# Replacements in a minibinder against Sigma-70 region 4

The target is Sigma-70, region 4 type 2, from Tetrasphaera.

Target sequence: MLIVVPEGGLVDAAEFDHWYAAAYPRLVAQLTALVGDRAEAQDCVQEAFVRAWDRKPTLESVGEQDAWIRTTAYRLAVSRWRRLRRGRELTAQGLRAPRDPLADSETRLDLLDVLQRLPLDQRRVIVLHYFADRSVAQIAAEIGVPEGTVKSRLHRARAGLAGVSEGSLR

Starting binder: MAIPTFSEVAEIAQGDPELAEEYKRRFREGAERGLLTRDEVEQRLSLLRALFKDSPNQDFYRELRREAKEWLRENR

This is the structural model for those sequences.
């Protein structure tokens, strides 16, 4: 039996295309929950897929493949936020203005708005756990922190969400 | 094939003019037949931007970008 060298299990164009078609919608949804802006999430996720196509990382499972895209897209989003904050010329109006689903259904429910009230580190673990169905151990490995830190962040995130849910007054 | 695959767009970005013309025909046909959704067109714009960043085929990118943005404006 010949041993096939795994040149990043995604170098086959057909295999990559199938993964992309299946994963793109869910990864965009997860990134949107994290960053609060669908257009920005799309751009970051697409750039992450382009980098995966160019670099051909060795990834053995769909979970590892998705985690690689999420981590790369997350880093791109954070880097963009740092540049915008330093530049601080959003005065006229950045190049995009998020005003979508929030504006149309404000009075009903909007989980994305509630999530945006969480600190980023807490929001990230909530999104990974509840939207991406990741365990504490998988989250810890993906974001590079101890499991105890993941548990602590999830606990605080849940408490923050419960306070907002009760928020007849906030 | 209603939506070009990732690898097809990557080939277009590297300068395949015949595939680029086929892409334009498919986009226009989908628009005429009411087969496109906003999500698909936004995904396509996003992918084009990412893959064409350093591409020599900037004229194709600009043309398709313009058409997609016009479609999005008309199909809000």
């Amino acid at each position: 039996m010949l041993i096939v060298v795994p040149e990043g299990g995604l170098v086959d164009a057909a295999e990559f295309d199938h993964w992309y078609a299946a994963a793109y919608p869910r990864l965009v949804a997860q990134l949107t929950a994290l960053v609060g802006d669908r257009a920005e999430a799309q751009d970051c996720v697409q750039e992450a897929f382009v980098r995966a196509w160019d670099r051909k990382p060795t990834l053995e499972s769909v979970g590892e493949q998705d985690a690689w895209i999420r981590t790369t897209a997350y880093r791109l989003a954070v880097s963009r936020w740092r540049r915008l904050r330093r530049g601080r010329e959003l005065t006229a109006q950045g190049l995009r203005a998020p005003r979508d689903p929030l504006a149309d259904s404000e009075t009903r429910l909007d989980l994305l708005d509630v999530l945006q009230r969480l600190p980023l580190d807490q929001r990230r673990v909530i999104v990974l756990h509840y939207f991406a169905d990741r365990s504490v151990a998988q989250i810890a490995a993906e974001i590079g922190v101890p499991e105890g830190t993941v548990k602590s962040r999830l606990h605080r995130a849940r408490a923050g969400l419960a306070g907002v849910s009760e928020g007849s007054l906030r | 094939m209603a939506i070009p695959t990732f690898s097809e767009v990557a080939e277009i970005a590297q300068g395949d003019p015949e595939l680029a013309e086929e892409y334009k025909r498919r986009f226009r046909e989908g628009a005429e037949r009411g087969l496109l959704t906003r999500d698909e067109v936004e995904q396509r714009l996003s992918l084009l931007r990412a893959l064409f960043k350093d591409s020599p085929n900037q004229d194709f990118y600009r043309e398709l970008r313009r058409e997609a943005k016009e479609w999005l404006r008309e199909n809000r």

Nothing was tested at the bench, so all structures and effects on binding are computed predictions.

## Mutant 1

Four binder residues change: Phe6 to Tyr, Asp39 to Asn, Glu42 to Asp and Ser46 to Thr. Phe6, in helix 1, nestles among target Phe16, Tyr20, Phe49, Val50 and Trp53, its backbone hydrogen-bonded to Asp17. In helix 3, Asp39 and Glu42 form salt bridges with target Arg38, while Ser46 touches target Gln46 and hydrogen-bonds to Asp43 and the Gln42 backbone.

Predicted binding is far weaker, with no reliable binding mode. A hydroxyl may suit the hydrophobic pocket poorly, but any of these replacements could contribute.

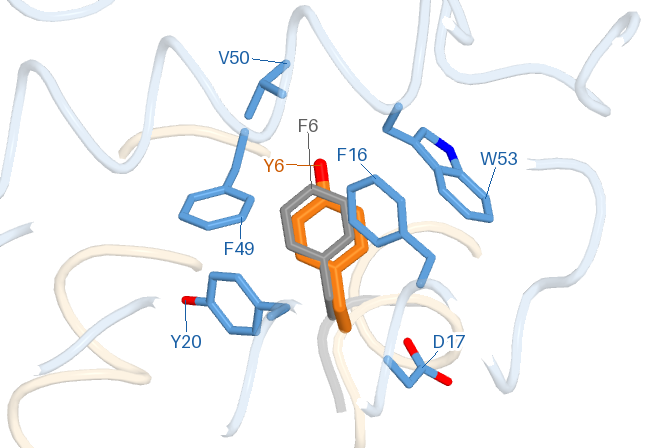
Phe6 to Tyr beside target Phe16, Tyr20, Phe49 and Trp53, with the old side chain gray, the new one orange and target residues blue. Throughout, dashed lines are the polar contacts of just the one model drawn; the text goes by what most predictions agree on, which may be fewer bonds.

## Mutant 2

Binder Phe6 to Ile alone alters the ring seated in the target's aromatic pocket. This is predicted to be severely damaging, and the binder's placement becomes uncertain. Hydrophobicity alone seems insufficient, since a branched side chain cannot reproduce a flat ring's packing.

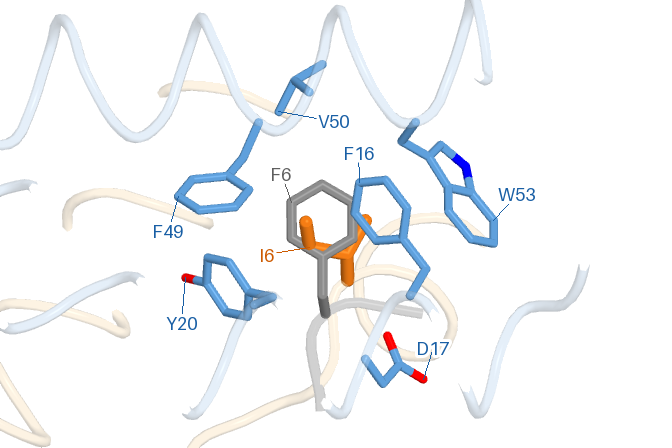
Phe6 to Ile, with target Phe16, Tyr20, Phe49 and Trp53.

## Mutant 3

Binder Phe6 to Ile is combined with Asp39 to Asn, Glu42 to Ala and Leu51 to Tyr. Besides the pocket and the bridges to target Arg38, this involves the contact between Leu51, in helix 3, and target Val50.

The set is predicted to destabilize the complex greatly, leaving no dependable arrangement. Ile6 does that by itself, so little can be learned about the other replacements.

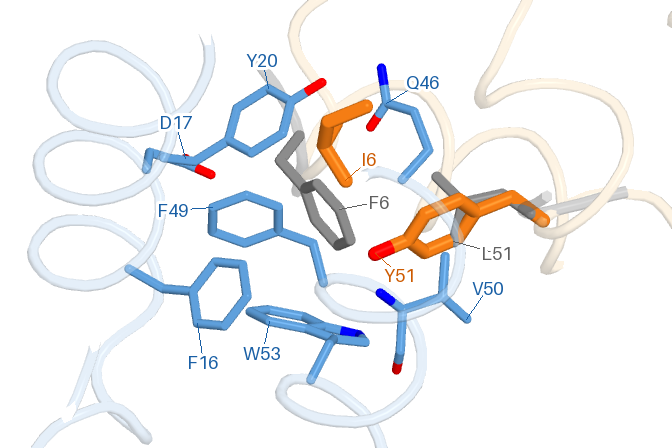
Phe6 to Ile and Leu51 to Tyr, laid onto the earlier design's pose, near target Phe16, Tyr20, Val50 and Trp53.

## Mutant 4

The binder receives Ser7 to Met, Ser46 to Gly, Leu51 to Gly and Lys53 to Tyr. Ser7, in helix 1, hydrogen-bonds to target Asp17 and touches Trp53. In helix 3, Ser46 bonds to target Gln42 and Asp43, Leu51 meets Val50, and Lys53 pairs with Glu47.

Predicted binding is much weaker, and the model cannot place the binder with confidence. Lost polar contacts and helix-loosening glycines are both plausible causes. The starting design remains the running best.

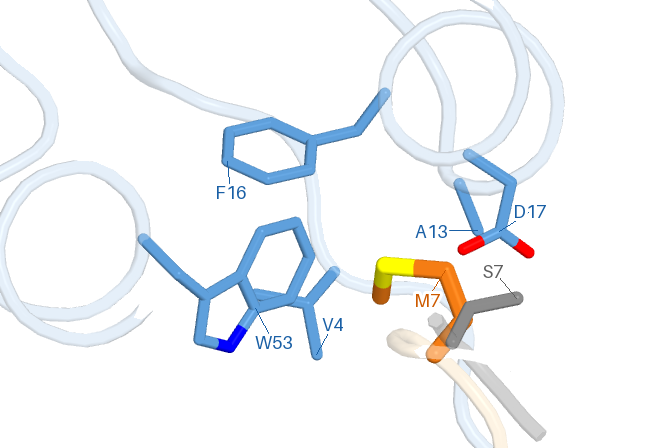
Ser7 to Met, with target Ala13, Phe16, Asp17 and Trp53.

## Mutant 5

Arg76 to Ala shortens the binder's last residue, which has no lasting target contact. The replacement is predicted to be tolerated, without gain, and is not kept. Alanine is equally uninvolved, suggesting that this terminal charge matters little.

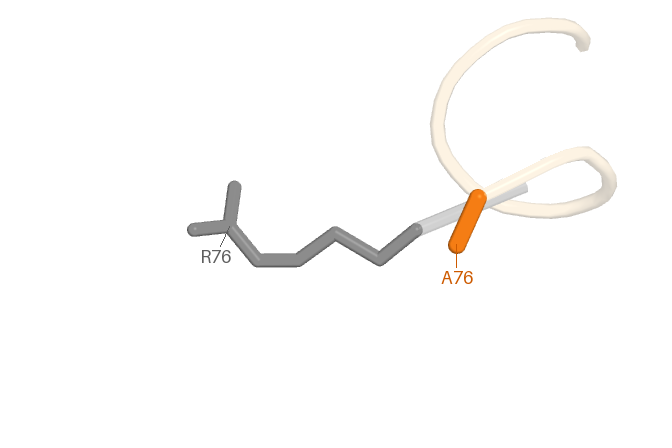
Arg76 to Ala, with no target residue close enough to draw.

## Mutant 6

Binder Leu51 to Ala trims the helix 3 side chain that rests on target Val50. This is predicted to strengthen binding, and the mutant becomes the running best.

Ala51 only grazes Val50, but binder Ala50 now reaches target Glu47. Binder Lys53 also comes near target Arg51, a potentially repulsive pairing. Removing bulk may let helix 3 settle more favorably against the target.

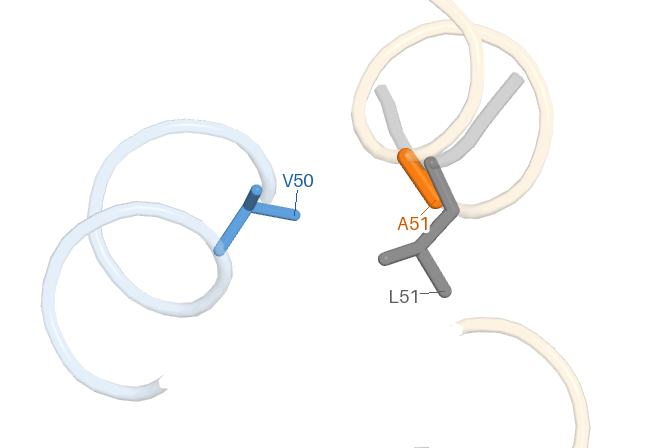
Leu51 to Ala beside target Val50.

## Mutant 7

Binder Glu67 to Leu removes a helix 4 charge that has no steady partner on the target. Predicted binding is essentially unchanged. Leucine finds no partner either, which probably explains the result, and Glu67 stays.

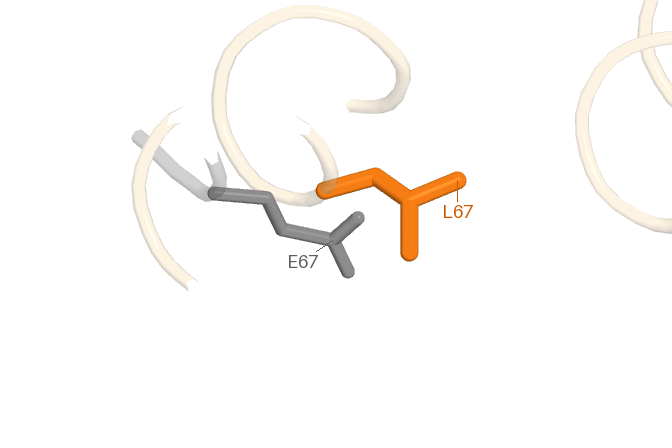
Glu67 to Leu, with no target residue within drawing range.

## Mutant 8

The binder replacements are Thr5 to Ser, Ala10 to Ser, Leu47 to His and Ala50 to Leu. Thr5, in the loop before helix 1, touches and hydrogen-bonds to target Asp17, and Ala10 lies against Trp53. In helix 3, Leu47 and Ala50 both meet target Gln46, with Ala50 also touching Glu47.

Together they are predicted to weaken binding sharply, and no credible complex emerges. Added polarity at positions 10 and 47 or crowding at 50 could be responsible.

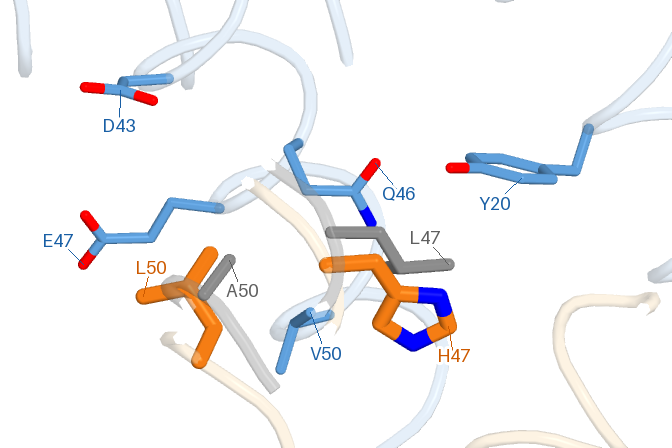
Ala50 to Leu and Leu47 to His, with target Asp43, Gln46, Glu47 and Val50.

## Mutant 9

Binder Gln14 to Arg adds positive charge at a helix 1 position with no persistent target contact. The effect on predicted binding is negligible, and the running best stands. Arginine forms no stable salt bridge with the target, so its charge apparently goes unused.

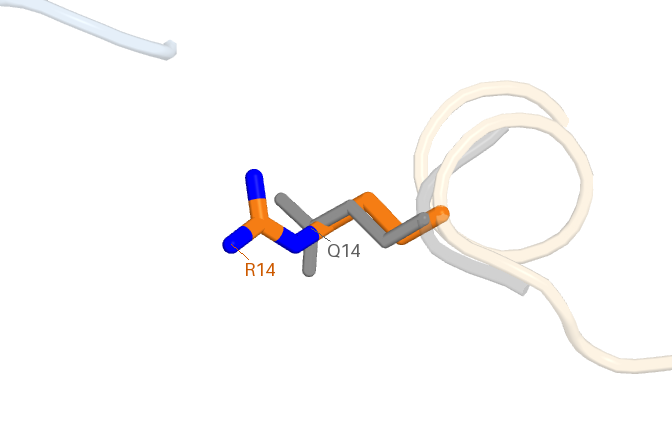
Gln14 to Arg, with no target residue near enough to show.

## Mutant 10

Binder Glu40 to Gln neutralizes a helix 3 residue that does not consistently touch the target. The model predicts that this is tolerated but brings no advantage, so it is not retained. Glutamine also stays uninvolved, although it belongs to a helix that carries much of the interface.

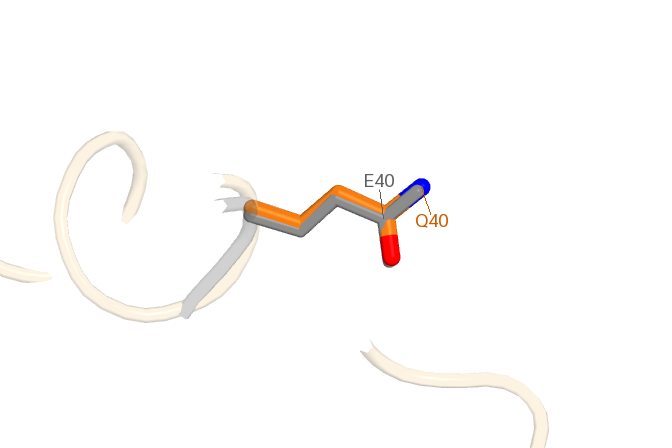
Glu40 to Gln, with no target residue close enough to appear.

## Mutant 11

Binder Gln43 to Tyr alters a helix 3 residue that hydrogen-bonds to target Tyr20, leans on Tyr24 and bonds through its backbone to Gln46. The replacement is predicted to be highly damaging.

Tyr43 keeps the Tyr20 hydrogen bond and lies against both target tyrosines, while binder Ser7 gains contact with target Ala13. The backbone bond to target Gln46 disappears, however. The rigid ring may shift helix 3, costing more than the extra packing returns.

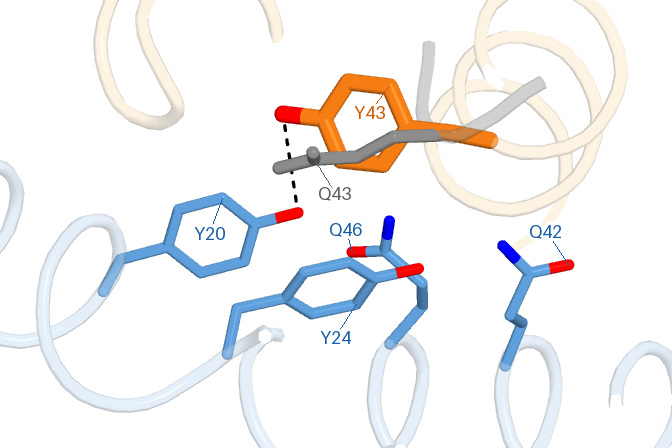
Gln43 to Tyr, with target Tyr20, Tyr24, Gln42 and Gln46.

## Mutant 12

Binder Glu42 to His replaces an acid in helix 3 that pairs with target Arg38. Predicted binding is weaker, and Glu42 is kept. Histidine makes no sustained target contact, so the lost charge attraction is the likely cause.

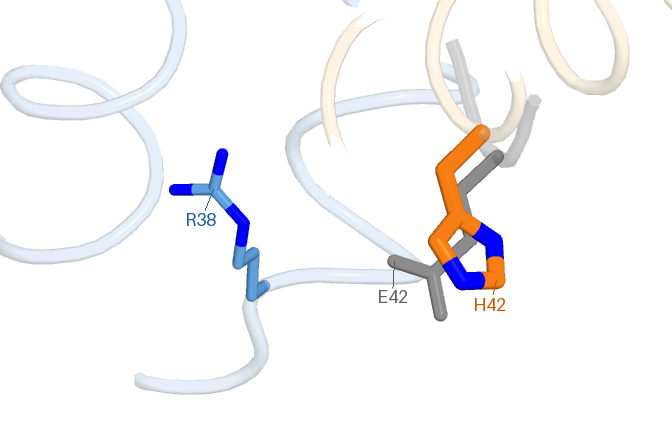
Glu42 to His beside target Arg38.

## Mutant 13

This mutant combines binder Glu11 to Ala in helix 1, Gln43 to Lys in helix 3, Asn57 to His in a loop and Ala68 to Leu in helix 4. Only Gln43 steadily engages the target, at Tyr20, Tyr24 and Gln46.

The combination is predicted to be advantageous, and all four replacements enter the running best. Lys43 gives up the hydrogen bond to target Tyr20 but lies against both tyrosines and, unlike Tyr43, preserves the backbone bond to Gln46. A flexible, positively charged chain may suit these rings. The other new residues stay off the interface, but indirect effects are possible, so lysine cannot be credited alone.

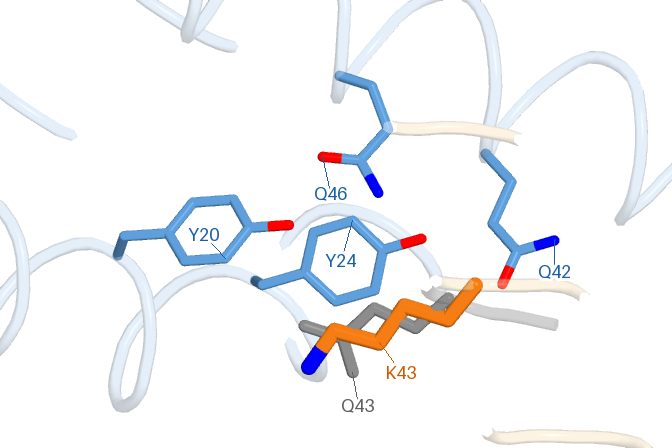
Gln43 to Lys, with target Tyr20, Tyr24, Gln42 and Gln46.

## Mutant 14

Binder Ala50 to Ile enlarges the helix 3 residue facing target Gln46 and Glu47. The model predicts that this strongly destabilizes the complex. Isoleucine keeps both contacts and adds target Val50, so the contacts alone do not explain the loss. Its branched bulk may hinder a close approach of the helices.

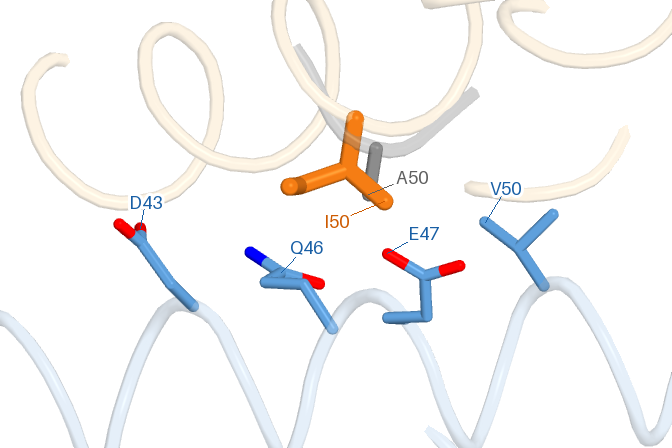
Ala50 to Ile, with target Asp43, Gln46, Glu47 and Val50.

## Mutant 15

The binder takes Phe6 to Trp, Lys43 to Glu, Ser46 to Pro and Ala50 to His. Phe6 fills the aromatic pocket, Lys43 lies on target Tyr20 and Tyr24, Ser46 hydrogen-bonds to target Asp43, and Ala50 meets Gln46 and Glu47.

Predicted binding is far weaker, with no trustworthy docked structure. Oversized rings, a reversed charge and a proline within helix 3 are all possible causes that cannot be separated here.

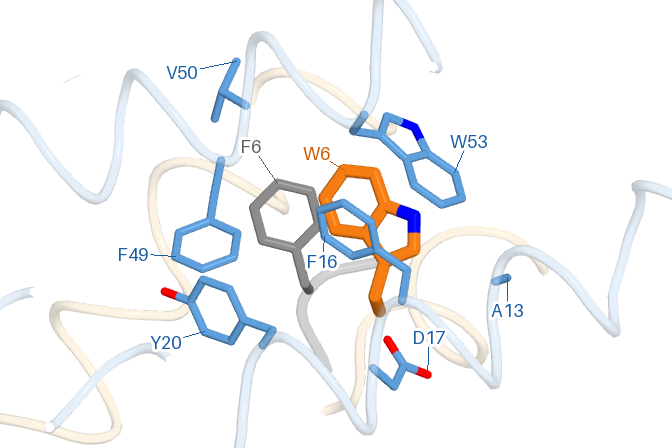
Phe6 to Trp, with target Phe16, Tyr20, Phe49 and Trp53.

## Mutant 16

Binder Phe6 to Gln puts an amide where the ring meets target Phe16, Tyr20, Phe49, Val50 and Trp53. This is predicted to weaken binding drastically, and the binder has no well-defined position. Glutamine probably lacks both the shape and the nonpolar surface this pocket needs.

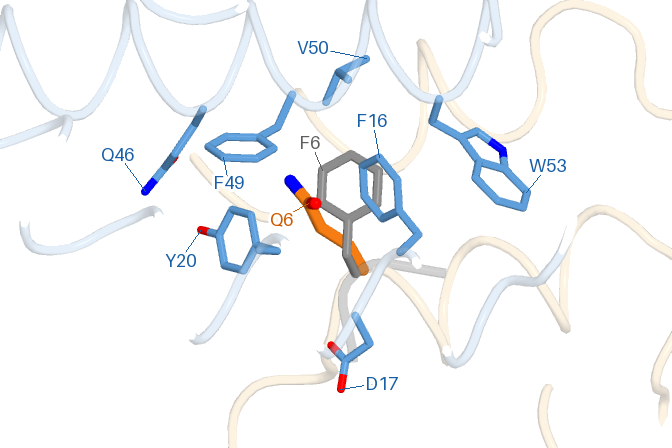
Phe6 to Gln among target Phe16, Tyr20, Phe49 and Trp53.

## Mutant 17

Binder Phe6 to Val substitutes a small hydrophobic side chain for the same pocket-filling ring. The predicted outcome is much weaker binding. Valine still touches target Phe16, Tyr20, Val50 and Trp53, but loses Phe49 and the backbone bond to Asp17. It probably leaves the pocket underfilled, though the contacts do not explain why it stays docked when isoleucine does not.

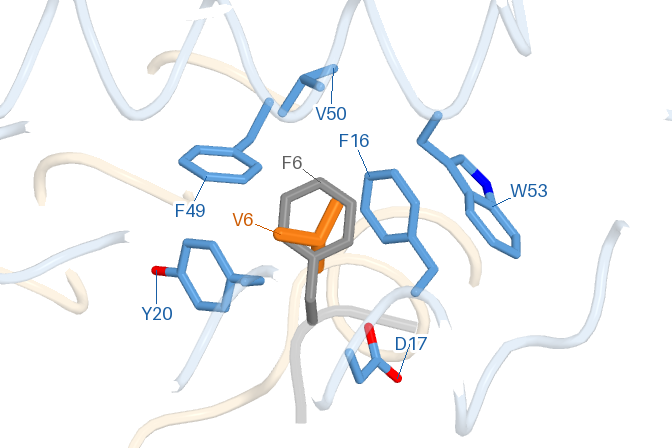
Phe6 to Val, with target Phe16, Tyr20, Phe49 and Trp53.

## Mutant 18

Binder Phe6 to Leu accompanies Ser46 to Tyr, Ala50 to Phe and Ala51 to Tyr. Phe6 occupies the pocket, Ser46 bonds to target Asp43, Ala50 touches Gln46 and Glu47, and Ala51 just brushes Val50.

The set is predicted to be very damaging and yields no convincing binding mode. Losing the pocket ring and crowding helix 3 may both contribute. The running best is unchanged.

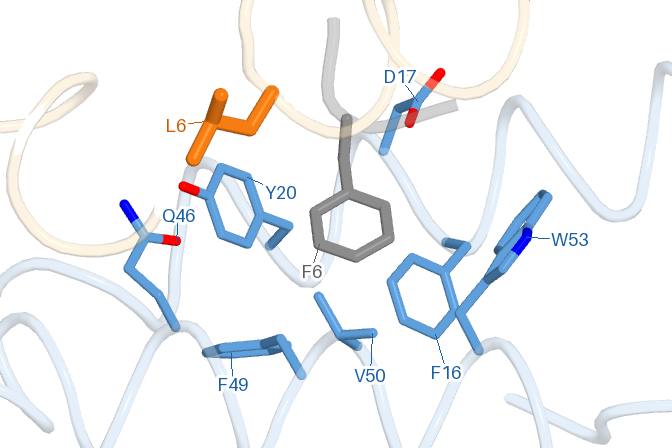
Phe6 to Leu, laid onto the earlier design's pose, with target Phe16, Tyr20, Phe49 and Trp53.

## The best design and what the target favors

Mutant 13 is the best overall, carrying Glu11 to Ala, Gln43 to Lys, Leu51 to Ala, Asn57 to His and Ala68 to Leu. Its interface is confidently modelled, and its predicted binding is far stronger than the starting design's.

Final binder: MAIPTFSEVAAIAQGDPELAEEYKRRFREGAERGLLTRDEVEKRLSLLRAAFKDSPHQDFYRELRRELKEWLRENR

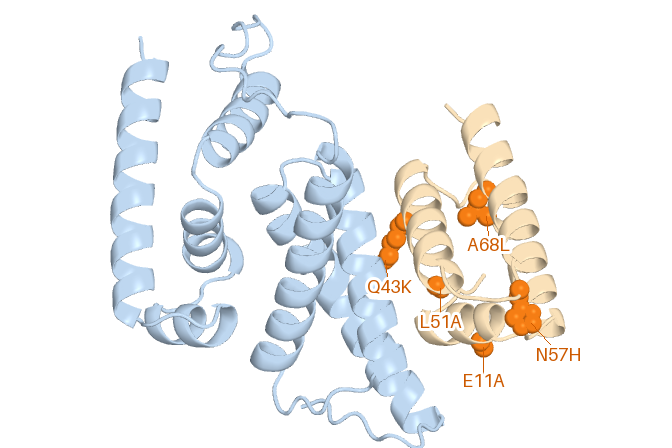
The final complex, with the target pale blue, the binder pale orange and side chains that differ from the start as orange spheres.

The predictions favor phenylalanine at binder position 6, among target Phe16, Tyr20, Phe49, Val50 and Trp53. Ile, Val and Gln are each damaging in the model, as are combinations containing Tyr, Trp or Leu. Nearby, binder Thr5 and Ser7 hydrogen-bond to target Asp17, and Ala10 rests on Trp53, though none was varied alone.

Along binder helix 3, the predictions favor alanine at 50 and 51 and a slender, flexible side chain at 43, such as lysine, against target Tyr20 and Tyr24. Binder Leu47 covers target Gln46, Ser46 and Arg49 engage Asp43, and Lys53 pairs with Glu47. Glutamate is preferred to histidine at binder position 42, although its bridge to target Arg38 is absent from the final model.

The changes to avoid, according to these predictions, are replacing Phe6, placing a ring at 43 and adding bulk at 50 or 51, even where that creates extra contacts. The single replacements away from the interface, at binder positions 14, 40, 67 and 76, offer no predicted gain.